# A minibinder against a Desulfocurvibacter cupin

The target is a cupin 2 conserved barrel domain protein from Desulfocurvibacter africanus: MSESQEKASSRPGPSRKIVVLEDSFRVTEMTLPPGGEVRPHRHTWMTDVFYGLAGELLLKVEGQEAFRLACGASAEVRPGLLHGARNVGADEGRFLLVQHGGRYDFVEPSEDMAE

The starting design is a 94-residue minibinder: MDKDKEIKNSKDFKEMKKYIIKALKSVLPDKSDEEVKEAVDNAKIIYFNKTKNDKFSKSIALLYFEPHLLFLIVSVFEKDGKVIKIDVNAIKKR

Co-folded model of the target and the binder:
Amino acid sequence: MSESQEKASSRPGPSRKIVVLEDSFRVTEMTLPPGGEVRPHRHTWMTDVFYGLAGELLLKVEGQEAFRLACGASAEVRPGLLHGARNVGADEGRFLLVQHGGRYDFVEPSEDMAE
Amino acid sequence: MDKDKEIKNSKDFKEMKKYIIKALKSVLPDKSDEEVKEAVDNAKIIYFNKTKNDKFSKSIALLYFEPHLLFLIVSVFEKDGKVIKIDVNAIKKR
């Protein structure tokens, strides 16, 4: 009688360590397990800056080639651009995320507009 | 307070300090060398991390300079003992 386990399954999401959380400036240390994902989304006002710390992370940004965010790498995503990240390695992935330049939001491609 | 002092006295941070000072001087060009050094000594350390292995090291420091409402992010990437890249990002608070 335990057939209710067919709920949506998705890749594991990030865990976060809050470093700064202010209206227009946010800093988090993000961790993704193997196969983990930050789902595609955009920010209306904020610029995202990613600093790779560990693991093999693949950053996908609208209109750009996929970018490996390895340790030593960094990337900037301007407001409005759809982006996401995925841990394509076998080990834990980590990155520092700095968000600045405006109010925080999290806009998904279709669901947020309907609701 | 004690954590900031421990980090600032660490070998890893001391090695970064010259890059942090240089970065701050470029962002605040009207400040004297002494003012810049004092600002770095008094800055709040928001984040500091050094990752290294046999091939490379990467240091990243995020400092907050309250008198200037300024966040400064400095990262230094080294490979085979040589600095390959220095990234600086200066962000005004609000």

The site lies mostly on the target's strands, where V19, F25, V27, V49, Y51, L96 and V98 offer nonpolar surface alongside acidic E22, E29 and E76. The binder meets it with four strands. Binder Y47 hydrogen-bonds to target E29, binder I60 and I73 rest against target Y51, and binder F71 and I91 meet target F25.

Every structure and effect here is computed, from comparisons of modelled interfaces, rather than measured. Each mutant is built on, and compared with, the best design so far, called the working design. Swaps always refer to binder residues.

## Binder strands 3 and 4

With S75Q/N89K, predicted affinity increases. Binder S75 on strand 3 and N89 on strand 4 are short and only graze the target. The longer Q75 lies against target Y51, while K89 rests on target V49 and forms a salt bridge with target E76. Lysine plausibly suits this spot because it offers a hydrocarbon stem to the valine and a positive tip to the glutamate. Elsewhere, binder I46 gains contact with target V20, and binder T51 loses its packing with target C71. The swaps share the credit, and both enter the working design.

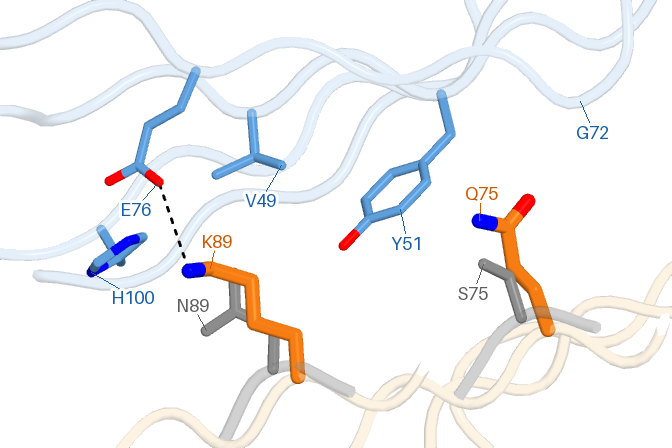
N89K and S75Q near target V49, Y51, G72, E76 and H100, with old side chains gray, new ones orange and target residues blue. These views use one predicted model apiece and draw its polar contacts as dashes; the text goes by what most predictions agree on, which may be fewer bonds.

## Binder strand 2

K58L improves the modelled interface. The lysine hydrogen-bonds to the backbone of target G52 and touches G72; the leucine gives up both and settles against target C71. An uncharged side chain may be cheaper to bury here, which could outweigh the lost bond. The working design now carries K58L/S75Q/N89K.

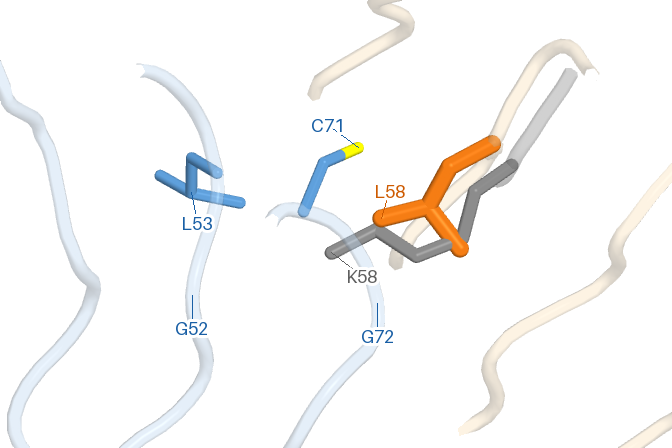
K58L with target G52, L53, C71 and G72.

L62M leaves predicted affinity about the same. Binder L62 contacts target V27, and the flexible methionine also reaches target F25 and V98. The patch accepts either nonpolar side chain, but the wider reach brings no evident benefit, so L62 stays.

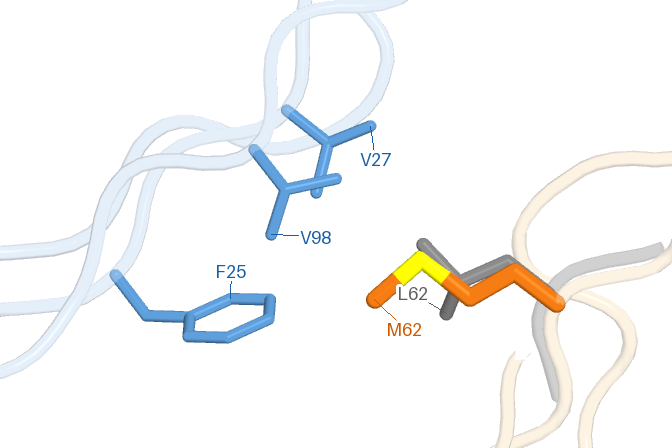
L62M with target F25, V27 and V98.

For L62Y/K93R, predicted affinity decreases. Y62 covers target F25, V27 and V98, as methionine does. In the binder's C-terminal loop, R93 forms a salt bridge with target E22, which K93 only brushes. These added contacts do not explain the decline. A rigid ring with a hydroxyl may fit the nonpolar patch poorly, but neither swap is isolated, and neither is kept.

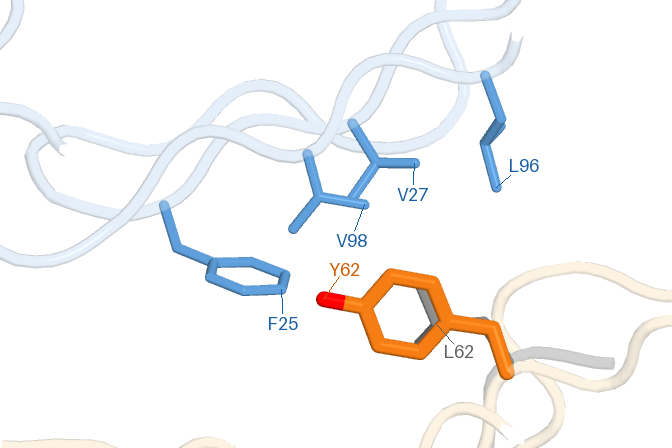
L62Y with target F25, V27, L96 and V98.

The modelled interface deteriorates sharply with L58Y/I91T. Y58 keeps the contact with target C71 and adds G72. On strand 4, T91 still meets target F25 and H100, but offers them a smaller, more polar surface than isoleucine. Binder K89 also slips off target V49. This mutant alone cannot say which swap is costly, and it is set aside.

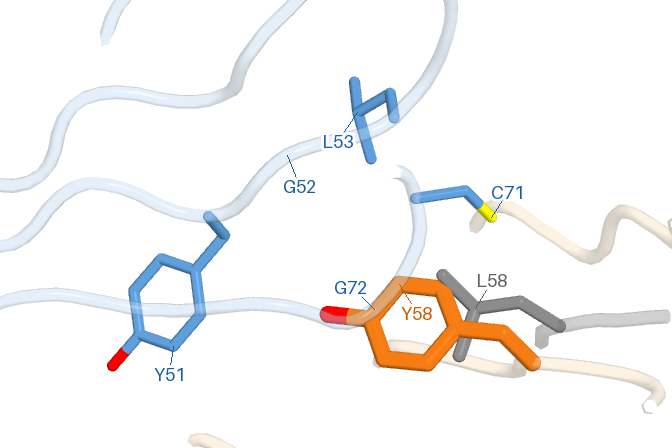
L58Y with target Y51, G52, L53, C71 and G72.

## The face over target Y51 and G72

Q75S/K89N, which restores two starting residues, decreases predicted affinity. S75 makes no lasting contact, and N89 only skims target V49 and Y51, with no salt bridge to E76. A new hydrogen bond from binder D87 to target S74 does not compensate. The longer pair is thus still favored with L58 present, and it remains.

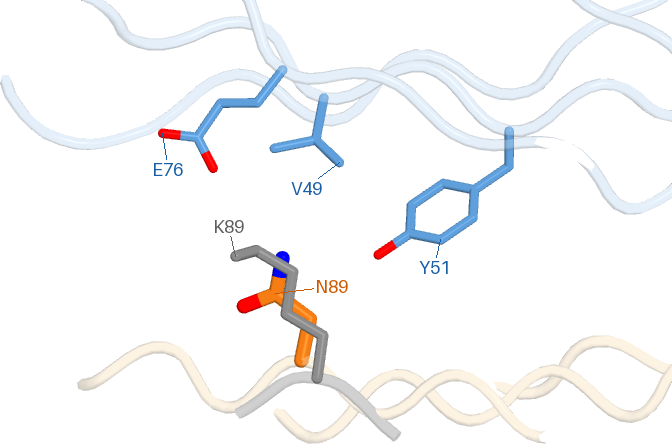
K89N with target V49, Y51 and E76.

With I73E/F77W, the modelled interface deteriorates severely. The binder can no longer be placed reliably, so there are no new contacts to interpret. In the working design, these strand 3 residues lie against target Y51 and G72, respectively. Glutamate could put an unpaired charge into a nonpolar contact, and tryptophan could crowd the glycine, but either explanation is conjecture. Both swaps are dropped.

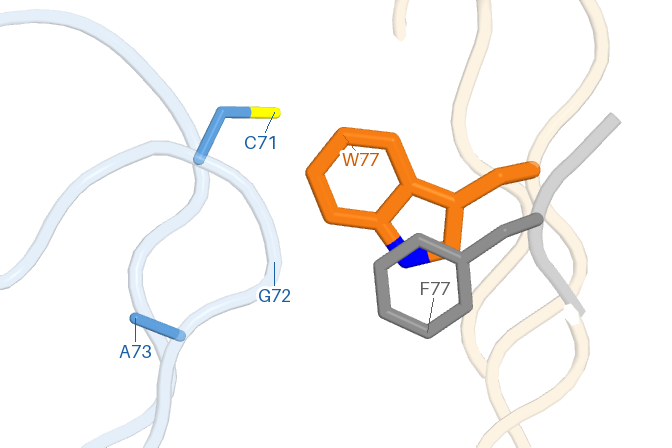
F77W with target C71, G72 and A73.

L58Y on its own makes little difference to predicted affinity. Tyrosine again touches target C71 and G72, where leucine contacts C71, so this position appears to have room for a ring. That points to I91T as the likely cause of the large loss in L58Y/I91T, and suggests that target F25 and H100 need a substantial hydrophobic partner. The working design keeps L58.

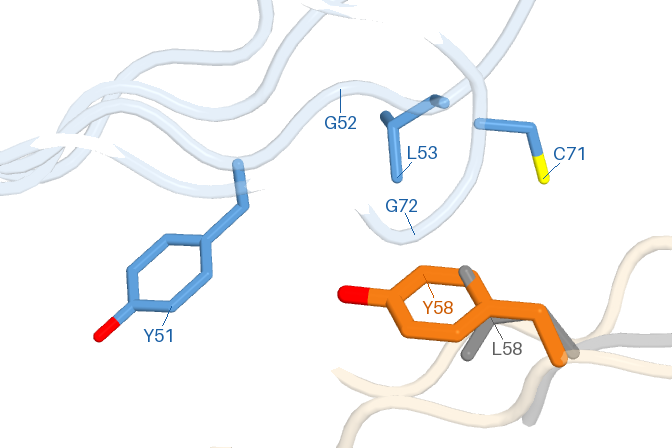
L58Y with target Y51, G52, L53, C71 and G72.

Predicted affinity decreases steeply for T51Q/I73F. On strand 1, binder T51 has only glancing contact with the target, whereas Q51 hydrogen-bonds to the backbone of target L53. F73 keeps target Y51 and reaches L96, but binder I60 loses its contact with that same tyrosine. The larger ring may disturb the packing around target Y51, although the glutamine cannot be cleared of blame. Neither is carried forward.

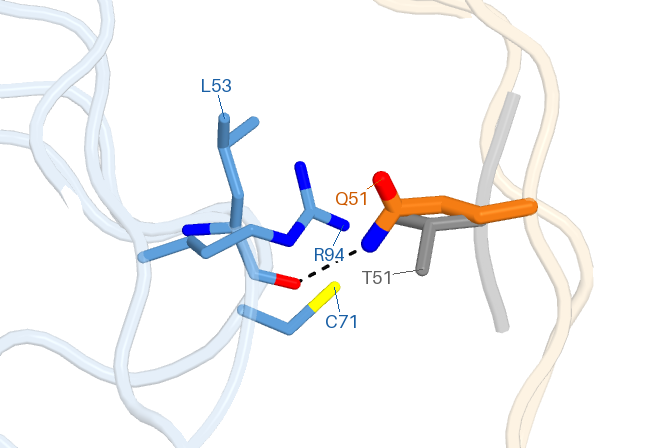
T51Q with target L53, C71 and R94.

F56Y/K89W makes the modelled interface deteriorate. Y56, in a binder loop, stays against target C71 and adds a hydrogen bond to its backbone. W89 lies against target F25, V98 and H100, giving up the lysine's contact with V49 and its salt bridge to E76. The extra aromatic surface may be a poor exchange for the charge pair, though both swaps could contribute. The mutant is discarded.

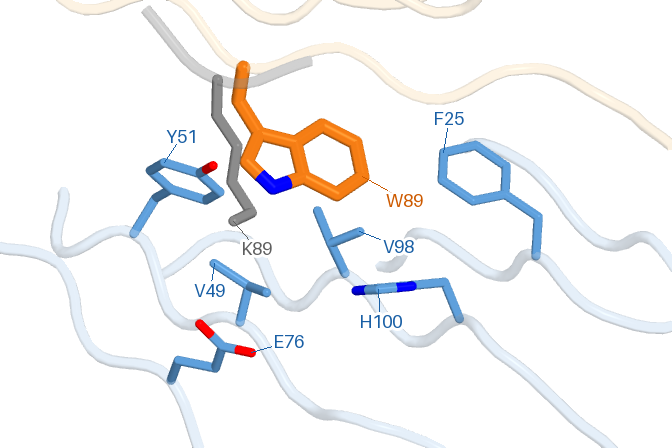
K89W with target F25, V49, Y51, E76, V98 and H100.

## The binder's C-terminus

R94E has no appreciable effect on predicted affinity. Binder R94, the chain's final residue, just grazes target S24, and the glutamate finds no persistent partner. Reversing the charge probably matters little because this position sits at the rim of the site. The swap is not adopted.

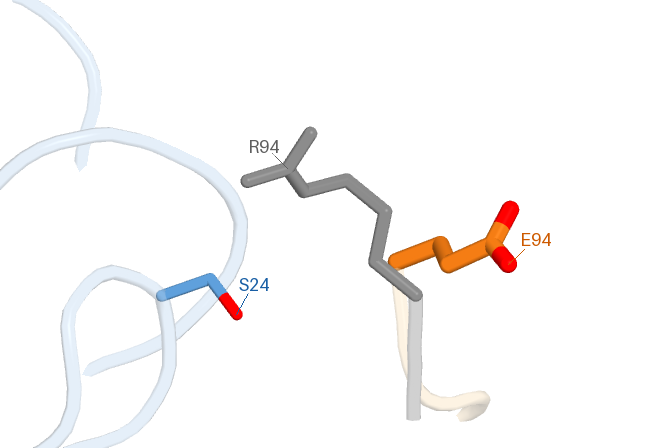
R94E with target S24.

The modelled interface is likewise essentially unchanged by R94H. Histidine brushes target S24 as lightly as arginine does. Three quite different side chains fare alike, suggesting that this position contributes little, and R94 stays.

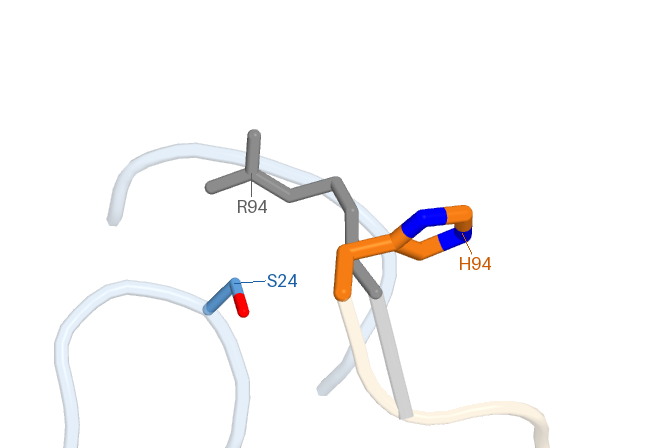
R94H with target S24.

## Around binder strand 3

With F13Y/I73V, predicted affinity holds roughly level. Position 13, in binder helix 2, has no sustained target contact with either ring. V73 still rests against target Y51, so a slightly smaller branched hydrophobe seems sufficient, in contrast to the mutants containing E73 or F73. Binder K89 loses target V49 here without evident cost. The working design is unchanged.

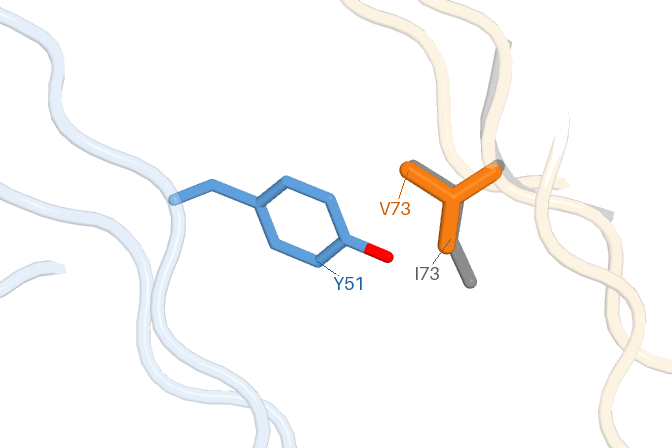
I73V with target Y51.

F56Y alone neither improves nor weakens the modelled interface noticeably. Tyrosine preserves the phenylalanine's contact with target C71 and again bonds to its backbone, while binder Q75 gains a hydrogen bond to the backbone of target G72. These bonds may merely replace ones to water. The result makes K89W the likelier source of the decline in F56Y/K89W. F56 is retained.

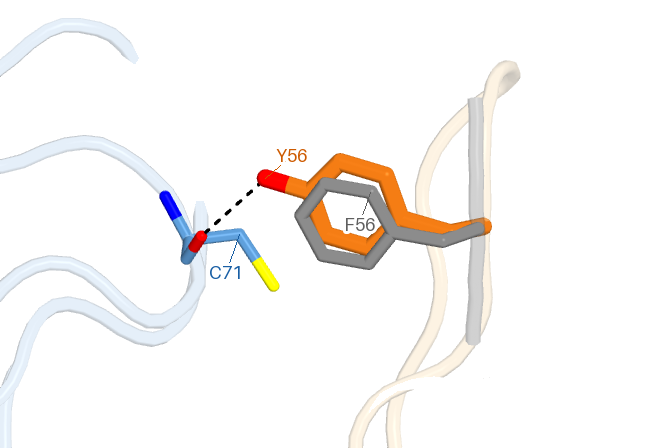
F56Y with target C71.

After F77Y, predicted affinity is much as before. The ring remains against target G72, whose lack of a side chain allows a close approach, and the tyrosine adds a hydrogen bond to its backbone. As at binder position 56, the extra bond brings no clear gain, so F77 stays.

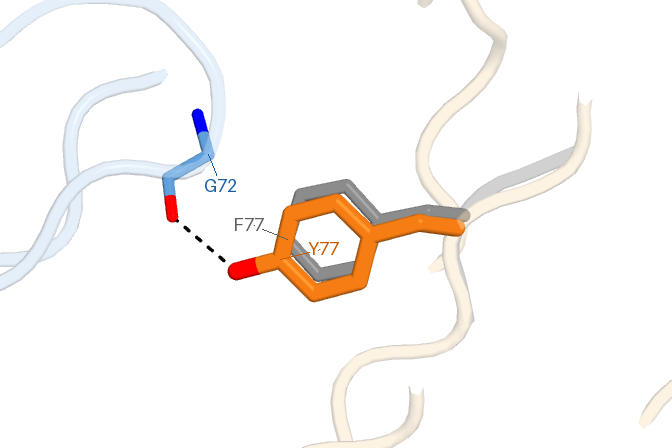
F77Y with target G72.

Q75M causes a large decrease in predicted affinity. Glutamine lies against target Y51, but with methionine the modelled binder has no dependable position on the target. The two side chains are similar in length, so the polar amide may matter. Serine, also polar, is compatible with a modelled complex despite making little contact, which suggests that methionine is disruptive beyond simply losing an interaction. The contacts do not reveal how, and Q75 is kept.

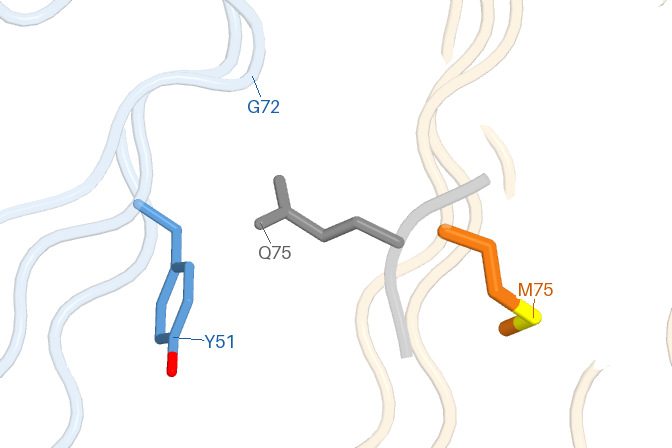
Q75M with target Y51 and G72.

## The whole interface

The best design overall carries K58L/S75Q/N89K. Its predicted affinity is far higher than the starting design's, and its interface is modelled with confidence.

Its sequence is: MDKDKEIKNSKDFKEMKKYIIKALKSVLPDKSDEEVKEAVDNAKIIYFNKTKNDKFSLSIALLYFEPHLLFLIVQVFEKDGKVIKIDVKAIKKR

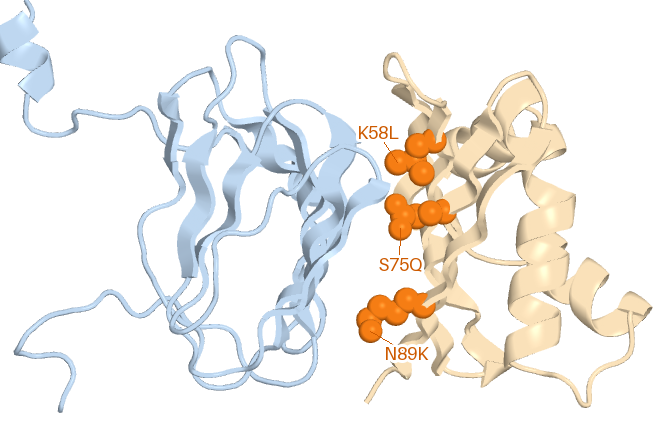
The final complex, with the target pale blue, the binder pale orange and side chains that differ from the start as orange spheres.

The predictions favor a largely nonpolar binder face with a few well-placed polar side chains. Around target Y51, they favor aliphatic residues at binder positions 60 and 73, with valine tolerated at 73, and glutamine at 75. Lysine at 89, favored together with that glutamine, spans target V49 and E76. Isoleucine at 91 covers target F25 and H100.

Near target C71 and G72, leucine or tyrosine is preferred to lysine at binder position 58, and phenylalanine or tyrosine serves at 56 and 77. Leucine or methionine suits 62, against target V27, while 94 appears permissive. Binder I46 meets target V20, binder Y47 engages target V19, E29 and L96, and binder F71 meets target F25, but these three, like I60, are never varied.

The predictions argue most directly against methionine at 75 and, by inference, against threonine at 91 and tryptophan at 89. I73E/F77W, T51Q/I73F and L62Y/K93R are also best avoided, though the responsible swap in each pair is unresolved. On this target, extra contacts or backbone hydrogen bonds do not by themselves increase predicted affinity.